# Designing a minibinder for a Coriobacteriaceae PTS EIIB type-3 domain-containing protein

Target sequence: MKWMLCCFAGMTTSILGAKLEEEARGRGLDVEVKVFPIAEAESAMDGMQAILLGPHVKYMAEELAKTAGDIPIYIIPPQDFGMMNTKKIVDAVLEAIG

Starting binder: SVMADYLMWKKILLELLEYSKSKNYSAEKIAEIVPNGFVEAYSFLKSKGYSDKTIDDIFVALFIVIDKYIIENKEFFDRLMQ

A model of the two together, with the target as the first chain:
């Protein structure tokens, strides 16, 4: 599975991506987290099973939904994002996928 | 006040980031200490009686501070991502 993780830019997004992959792997899931700036999301979303948005770019969720088709968009709660509650984030994304 | 508490945690966060850079911490180390700082901020803000919505707003503002710091210190953080 491939998940898109979007923020403006920066190390926090890349670190969270690696920690999400580690959490998924610990559950026996093969998940690759691809980190993109929010500006690239529409052009890069093909082939993704989920789009995860950092809370400070949640304003883009409605616009992205217009092009995302069946790909679920999950807005990470600020407290989970800041404290890197990866177990809770993975649970929520898997539920959104179905 | 909400503004005073935000400014206090902004200062704490920036000092943590500057210290991490001055010690040339690895990405793994920064990924440990920054979230722990947010755990401490959460505990403090809850003890002050702030709602989860207010804490969320403060956290979002702090994430913007981090992004700005990373941009301003691009050379250090680019090395960490390699």
């Amino acid at each position: 599975m491939k998940w898109m993780l979007c923020c403006f830019a920066g190390m926090t997004t890349s670190i969270l991506g690696a920690k999400l992959e580690e959490e998924a792997r610990g559950r026996g899931l093969d998940v690759e987290v691809k980190v993109f700036p929010i500006a690239e999301a529409e052009s890069a979303m093909d082939g993704m099973q989920a789009i995860l948005l950092g809370p400070h770019v949640k304003y883009m969720a409605e616009e992205l939904a217009k092009t995302a088709g069946d790909i679920p968009i999950y807005i990470i709660p600020p407290q989970d994002f800041g404290m890197m509650n990866t177990k809770k984030i993975v649970d929520a994304v898997l539920e959104a996928i179905g | 006040s909400v503004m005073a508490d935000y400014l206090m945690w902004k200062k704490i966060l920036l000092e943590l980031l500057e210290y991490s850079k001055s010690k040339n911490y690895s990405a793994e180390k920064i990924a440990e200490i920054v979230p722990n700082g947010f755990v401490e901020a959460y505990s403090f803000l809850k003890s002050k009686g702030y709602s989860d919505k207010t804490i969320d707003d403060i956290f979002v503002a702090l994430f913007i501070v981090i992004d700005k710091y990373i941009i301003e210190n691009k050379e250090f953080f680019d090395r960490l991502m390699q």

All structures and effects on binding described here are computed, not measured.

## Design 1

Does asparagine in place of the binder's Phe63 reduce predicted affinity?

Result: Yes, sharply. Phe63, on helix 3, rests against the target's Pro55, His56, Pro78, Phe81 and Gly82. With asparagine, no reliable complex is predicted, probably because a small polar group cannot cover this largely nonpolar patch. The starting binder remains the working design.

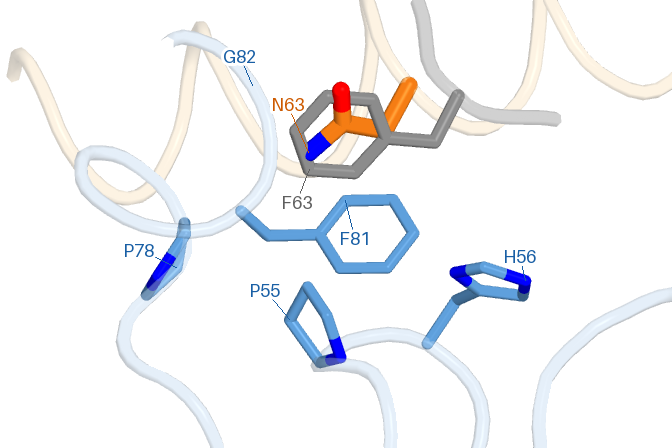
Asparagine (orange) in place of Phe63 (gray), with the target's Pro55, His56, Pro78, Phe81 and Gly82 (blue). The close-ups each come from a single predicted structure, whose polar contacts are dashed; the discussion ignores those that don't recur across predictions.

## Design 2

Is predicted binding gained or reduced with tyrosine in place of the binder's Ile55?

Result: Greatly reduced. Ile55, on helix 3, touches the target's Gln79, whereas the variant finds no dependable binding position. A bulky ring may not fit here, so isoleucine stays.

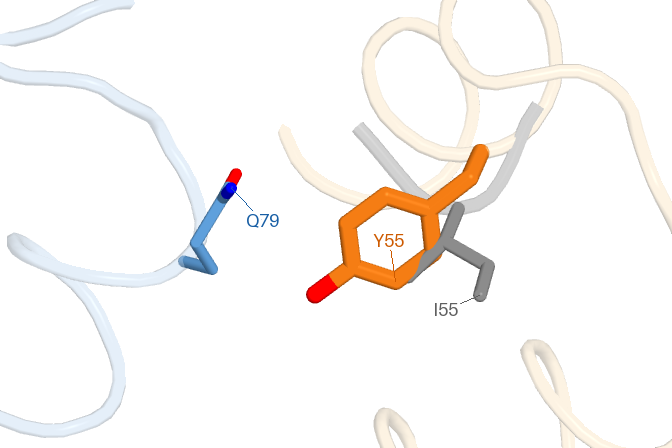
Tyrosine in place of Ile55, with the target's Gln79.

## Design 3

For tighter binding, is a variant with methionine in place of the binder's Tyr42 worth making?

Result: No, it is predicted to bind worse. Both side chains reach from helix 2 to the target's Gln79 and Met83. A flat, rigid ring may support them better than a flexible chain, and tyrosine stays.

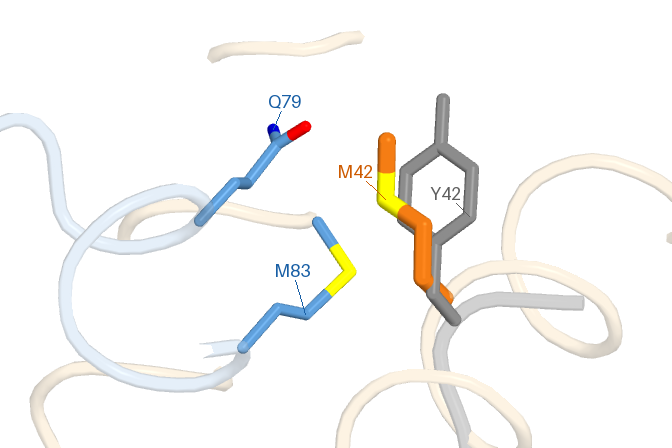
Methionine in place of Tyr42, with the target's Gln79 and Met83.

## Design 4

How do arginine in place of the binder's Ile66 and leucine in place of Ile71 affect target recognition?

Result: Predicted recognition is essentially the same. On helix 3, Arg66 leans on the target's Thr12, which isoleucine only grazes, and Leu71 adds a contact with the target's Ala9. The extra contacts bring no net benefit, and the pair is dropped.

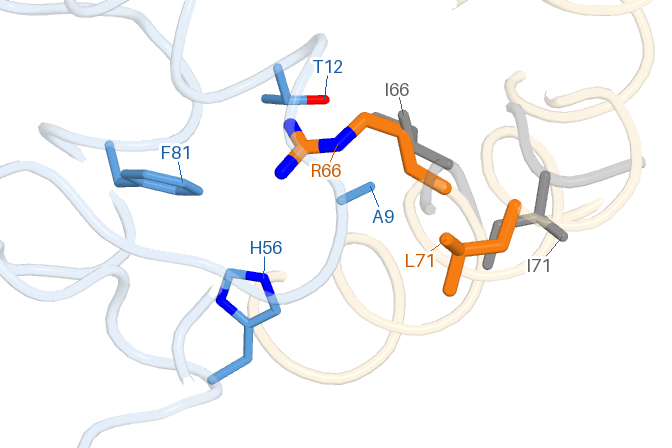
Arginine in place of Ile66 and leucine in place of Ile71, with the target's Ala9, Thr12, His56 and Phe81.

## Design 5

With lysine in place of the binder's Pro35 and glutamate in place of Asp52, does the variant outperform the working design?

Result: Yes, it is predicted to bind better, and it becomes the working design. Lys35, on helix 2, keeps proline's contacts with the target's Met83 and Met84. Glu52, on helix 3, hydrogen-bonds to the target's Gln79, which the shorter aspartate hardly reaches. Meanwhile, the binder's Ile55 and Ile70 loosen from the target's Gln79 and Met11, respectively. The new bond may help, as may removing a proline from a helix, but the two changes cannot be credited separately.

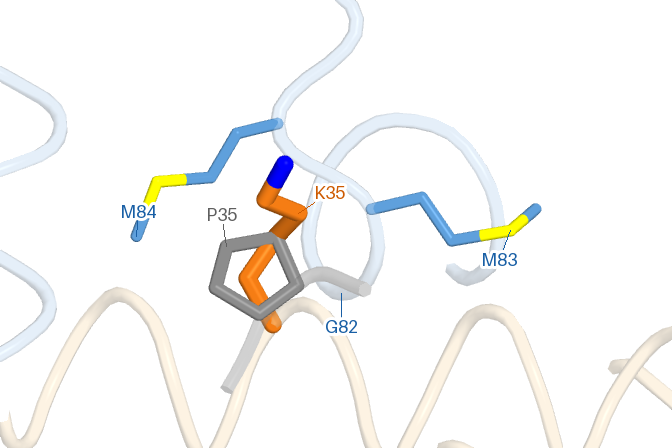
Lysine in place of Pro35, with the target's Gly82, Met83 and Met84.

## Design 6

Lysine in place of the binder's Glu28 and valine in place of Ile30: keep or toss?

Result: Toss; predicted binding worsens. On helix 2, Lys28 loses glutamate's faint contact with the target's Ile15, while Val30 still meets the target's Met11. Either the reversed charge or the smaller nonpolar group could be responsible.

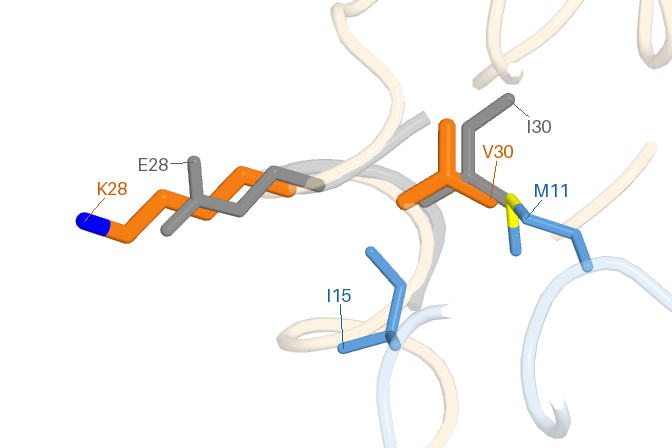
Lysine in place of Glu28 and valine in place of Ile30, with the target's Met11 and Ile15.

## Design 7

Does asparagine in place of the binder's Val2 reduce predicted affinity?

Result: No, it raises it, and Asn2 joins the working design. Neither residue, at the start of helix 1, touches the target consistently, so contacts do not explain the gain.

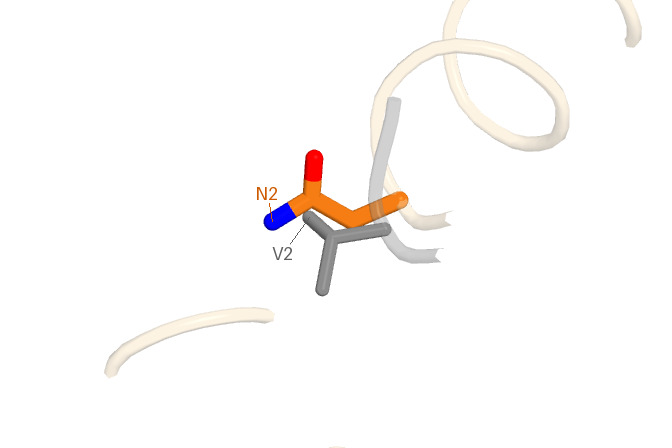
Asparagine in place of Val2, with no target residue near enough to show.

## Design 8

Is predicted binding gained or reduced with arginine in place of the binder's Phe38 and valine in place of Ile70?

Result: Heavily reduced, and both are discarded. In the working design, Phe38 on helix 2 covers the target's Gly82, and Ile70 on helix 3 meets the target's Met11. The variant has no trustworthy placement. Burying a charge against glycine could be costly, though the shorter valine may also contribute.

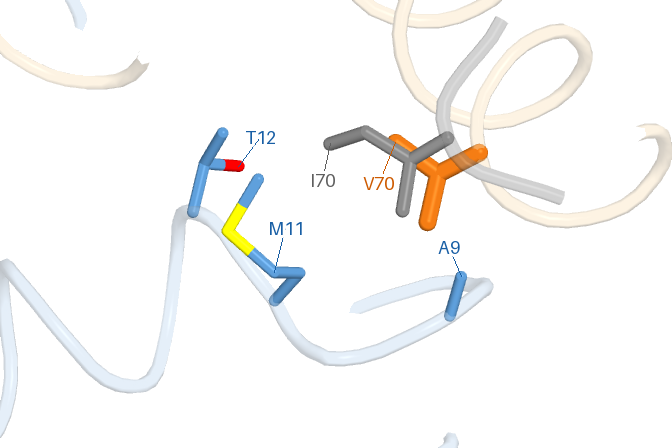
Valine in place of Ile70, with the target's Ala9, Met11 and Thr12.

## Design 9

Is a variant with tyrosine in place of the binder's Glu32 and methionine in place of Ile64 worth making?

Result: No, weaker binding is expected, so neither is kept. Position 32, on helix 2, has no lasting target contact either way. On helix 3, Met64 only brushes the target's His56, which isoleucine sits against. That loosening may matter, and a new salt bridge between the binder's Glu28 and the target's Lys19 does not rescue the pair.

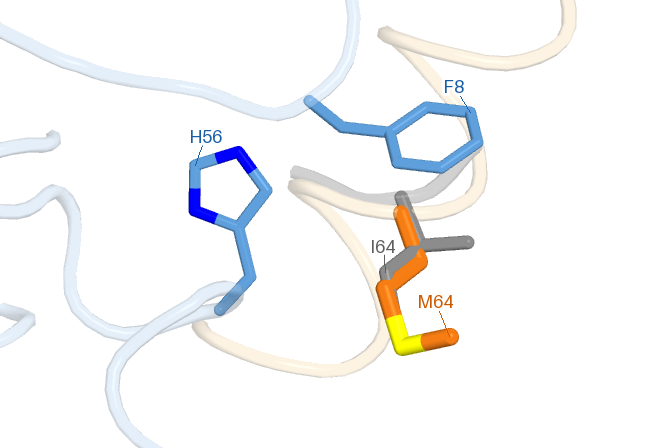
Methionine in place of Ile64, with the target's Phe8 and His56.

## Design 10

What does methionine in place of the binder's Phe63 do to target recognition?

Result: Predicted recognition suffers badly, so phenylalanine stays. Methionine retains the target's Pro55, His56, Pro78 and Phe81 but loses Gly82, while the binder's Phe59 picks up the target's Met83. Being nonpolar seems insufficient here; the ring's broad face probably matters.

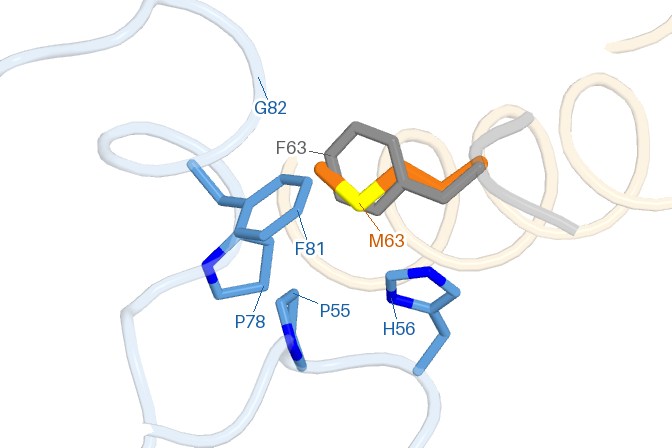
Methionine in place of Phe63, with the target's Pro55, His56, Pro78, Phe81 and Gly82.

## Design 11

With serine in place of the binder's Ile55, does the variant outperform the working design?

Result: No, its predicted binding is far weaker, and it is dropped. Ile55 now only skims the target's Gln79, and serine loses even that, which hardly explains so large a fall. Since tyrosine also fares poorly, a medium-sized nonpolar group may be needed to support the binder's own helices.

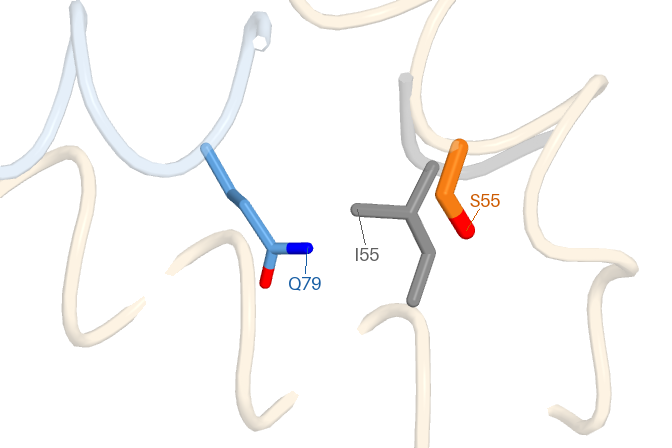
Serine in place of Ile55, with the target's Gln79.

## Design 12

Arginine in place of the binder's Ile66, on its own: keep or toss?

Result: Keep; predicted binding improves, giving a new working design. Ile66 makes no consistent target contact here, whereas arginine's long chain reaches the target's Thr12. The binder's neighbouring Asp67 also gains a hydrogen bond to the backbone of the target's Phe8. Both plausibly help. Design 4 includes Leu71 and has a different parent, so its neutral outcome cannot be pinned on leucine.

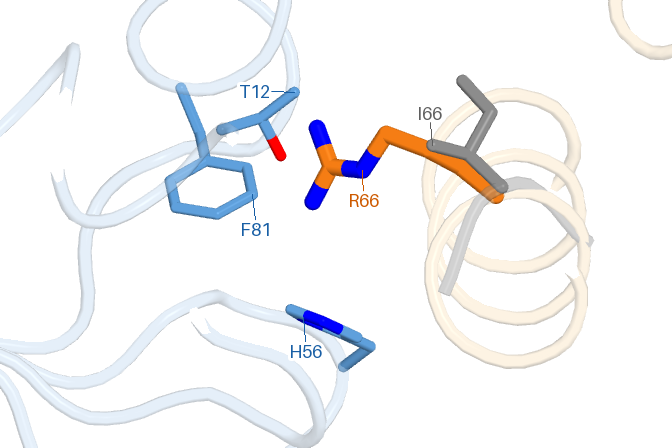
Arginine in place of Ile66, with the target's Thr12, His56 and Phe81.

## Design 13

Does tyrosine in place of the binder's Phe38 reduce predicted affinity?

Result: Yes, steeply, so phenylalanine stays. Both rings lie against the target's Gly82, leaving the loss unexplained by contacts. The added hydroxyl may be crowded, or buried without a hydrogen-bond partner.

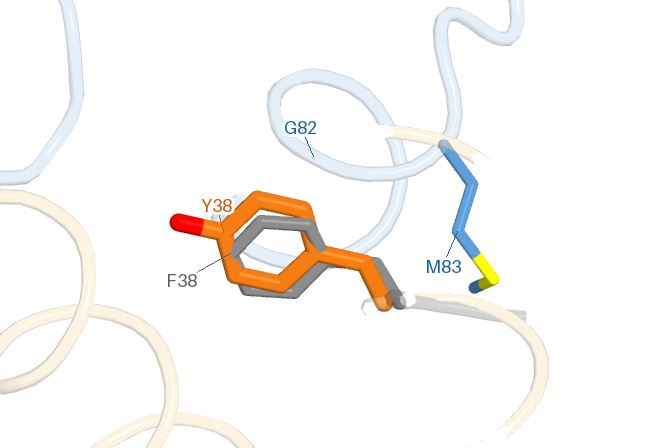
Tyrosine in place of Phe38, with the target's Gly82 and Met83.

## Design 14

Is predicted binding gained or reduced with glutamine in place of the binder's Lys35?

Result: Much reduced, and lysine stays. Glutamine keeps the contacts with the target's Met83 and Met84 and even hydrogen-bonds to the Met83 backbone, so contacts do not account for the drop. Lysine's charge or longer hydrocarbon stretch may matter more than that bond.

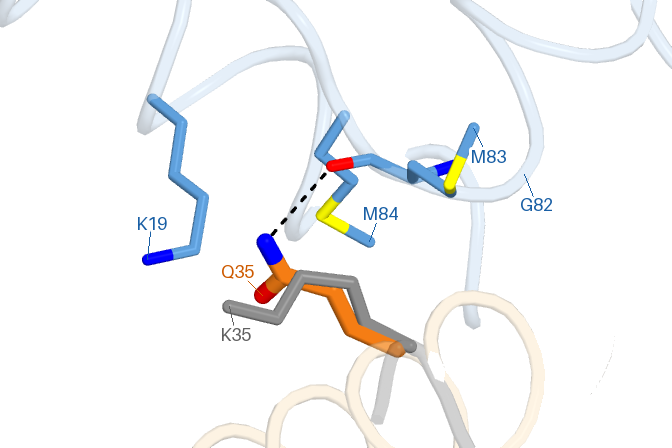
Glutamine in place of Lys35, with the target's Lys19, Gly82, Met83 and Met84.

## Design 15

Is a variant with tyrosine in place of the binder's Phe63 worth making?

Result: No, it is expected to bind far worse and is set aside. Phenylalanine's fit against the target's Pro55, His56, Pro78, Phe81 and Gly82 gives way to an uncertain complex. Together with asparagine and methionine, this suggests a site that needs a ring but cannot accommodate a hydroxyl.

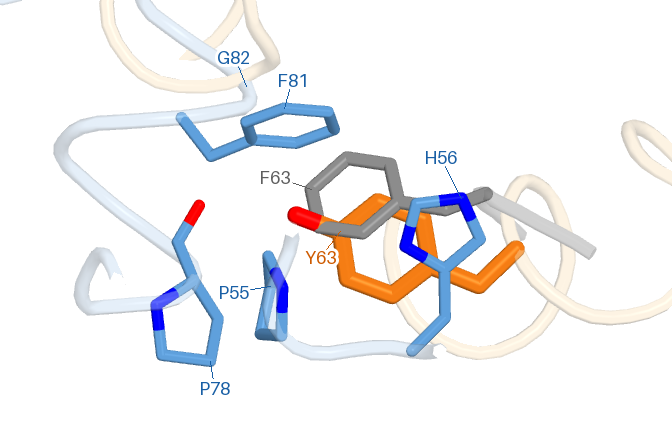
Tyrosine in place of Phe63, overlaid on the working design's pose, with the target's Pro55, His56, Pro78, Phe81 and Gly82.

## Design 16

How do leucine in place of the binder's Phe38 and tyrosine in place of Asp56 affect target recognition?

Result: Predicted recognition deteriorates severely, and neither is kept. Phe38 covers the target's Gly82, while Asp56, on helix 3, touches the target's Pro78 and hydrogen-bonds to Gln79. The variant yields no credible complex. Losing the flat ring, crowding Pro78 or breaking the bond could each contribute.

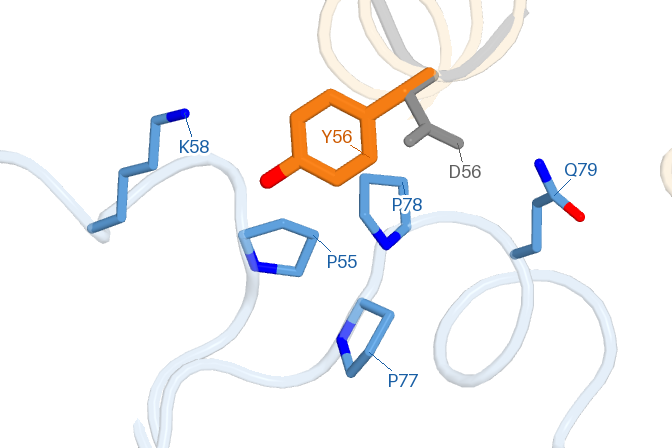
Tyrosine in place of Asp56, overlaid on the working design's pose, with the target's Pro55, Lys58, Pro77, Pro78 and Gln79.

## What the predictions favor

Design 12 is the best overall, carrying Asn2, Lys35, Glu52 and Arg66. Its interface is modelled confidently, and its predicted binding is far better than the starting binder's.

Final binder: SNMADYLMWKKILLELLEYSKSKNYSAEKIAEIVKNGFVEAYSFLKSKGYSEKTIDDIFVALFIVRDKYIIENKEFFDRLMQ

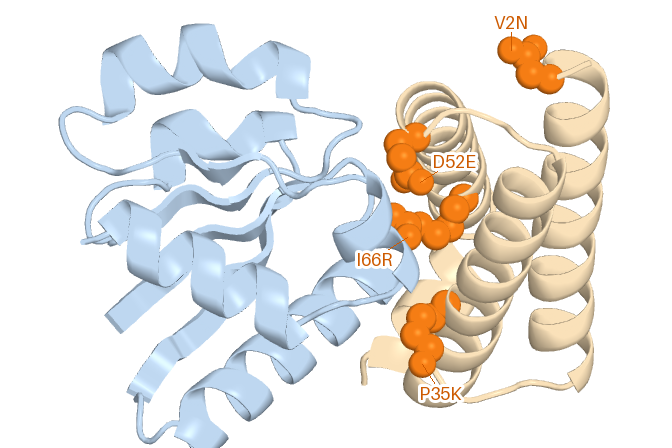
The final complex, with the target pale blue, the binder pale orange and the changed side chains as orange spheres.

At the core, the predictions favor phenylalanine at binder position 63, against the target's Pro55, His56, Pro78, Phe81 and Gly82, and at 38, over Gly82. The binder's Tyr42 and Lys35 suit the surface around the target's Met83, while nonpolar Phe59 and Val60 flank the target's Pro78. Binder residues Ile30, Ile70, Phe77 and Met81 give nonpolar cover to the target's Met11, though none is tested alone.

Polar contacts complete the modelled interface: the binder's acidic Glu52 and Asp56 hydrogen-bond to the target's Gln79, and the binder's Asp67 to the target's His56 and the backbone of Phe8 and Ala9. A long arginine at binder position 66 reaches the target's Thr12.

On the binder, the predictions argue against adding a hydroxyl to Phe38 or Phe63, trading the rings at 42 or 63 for flexible chains, putting glutamine at 35, or making Ile55 much larger or smaller.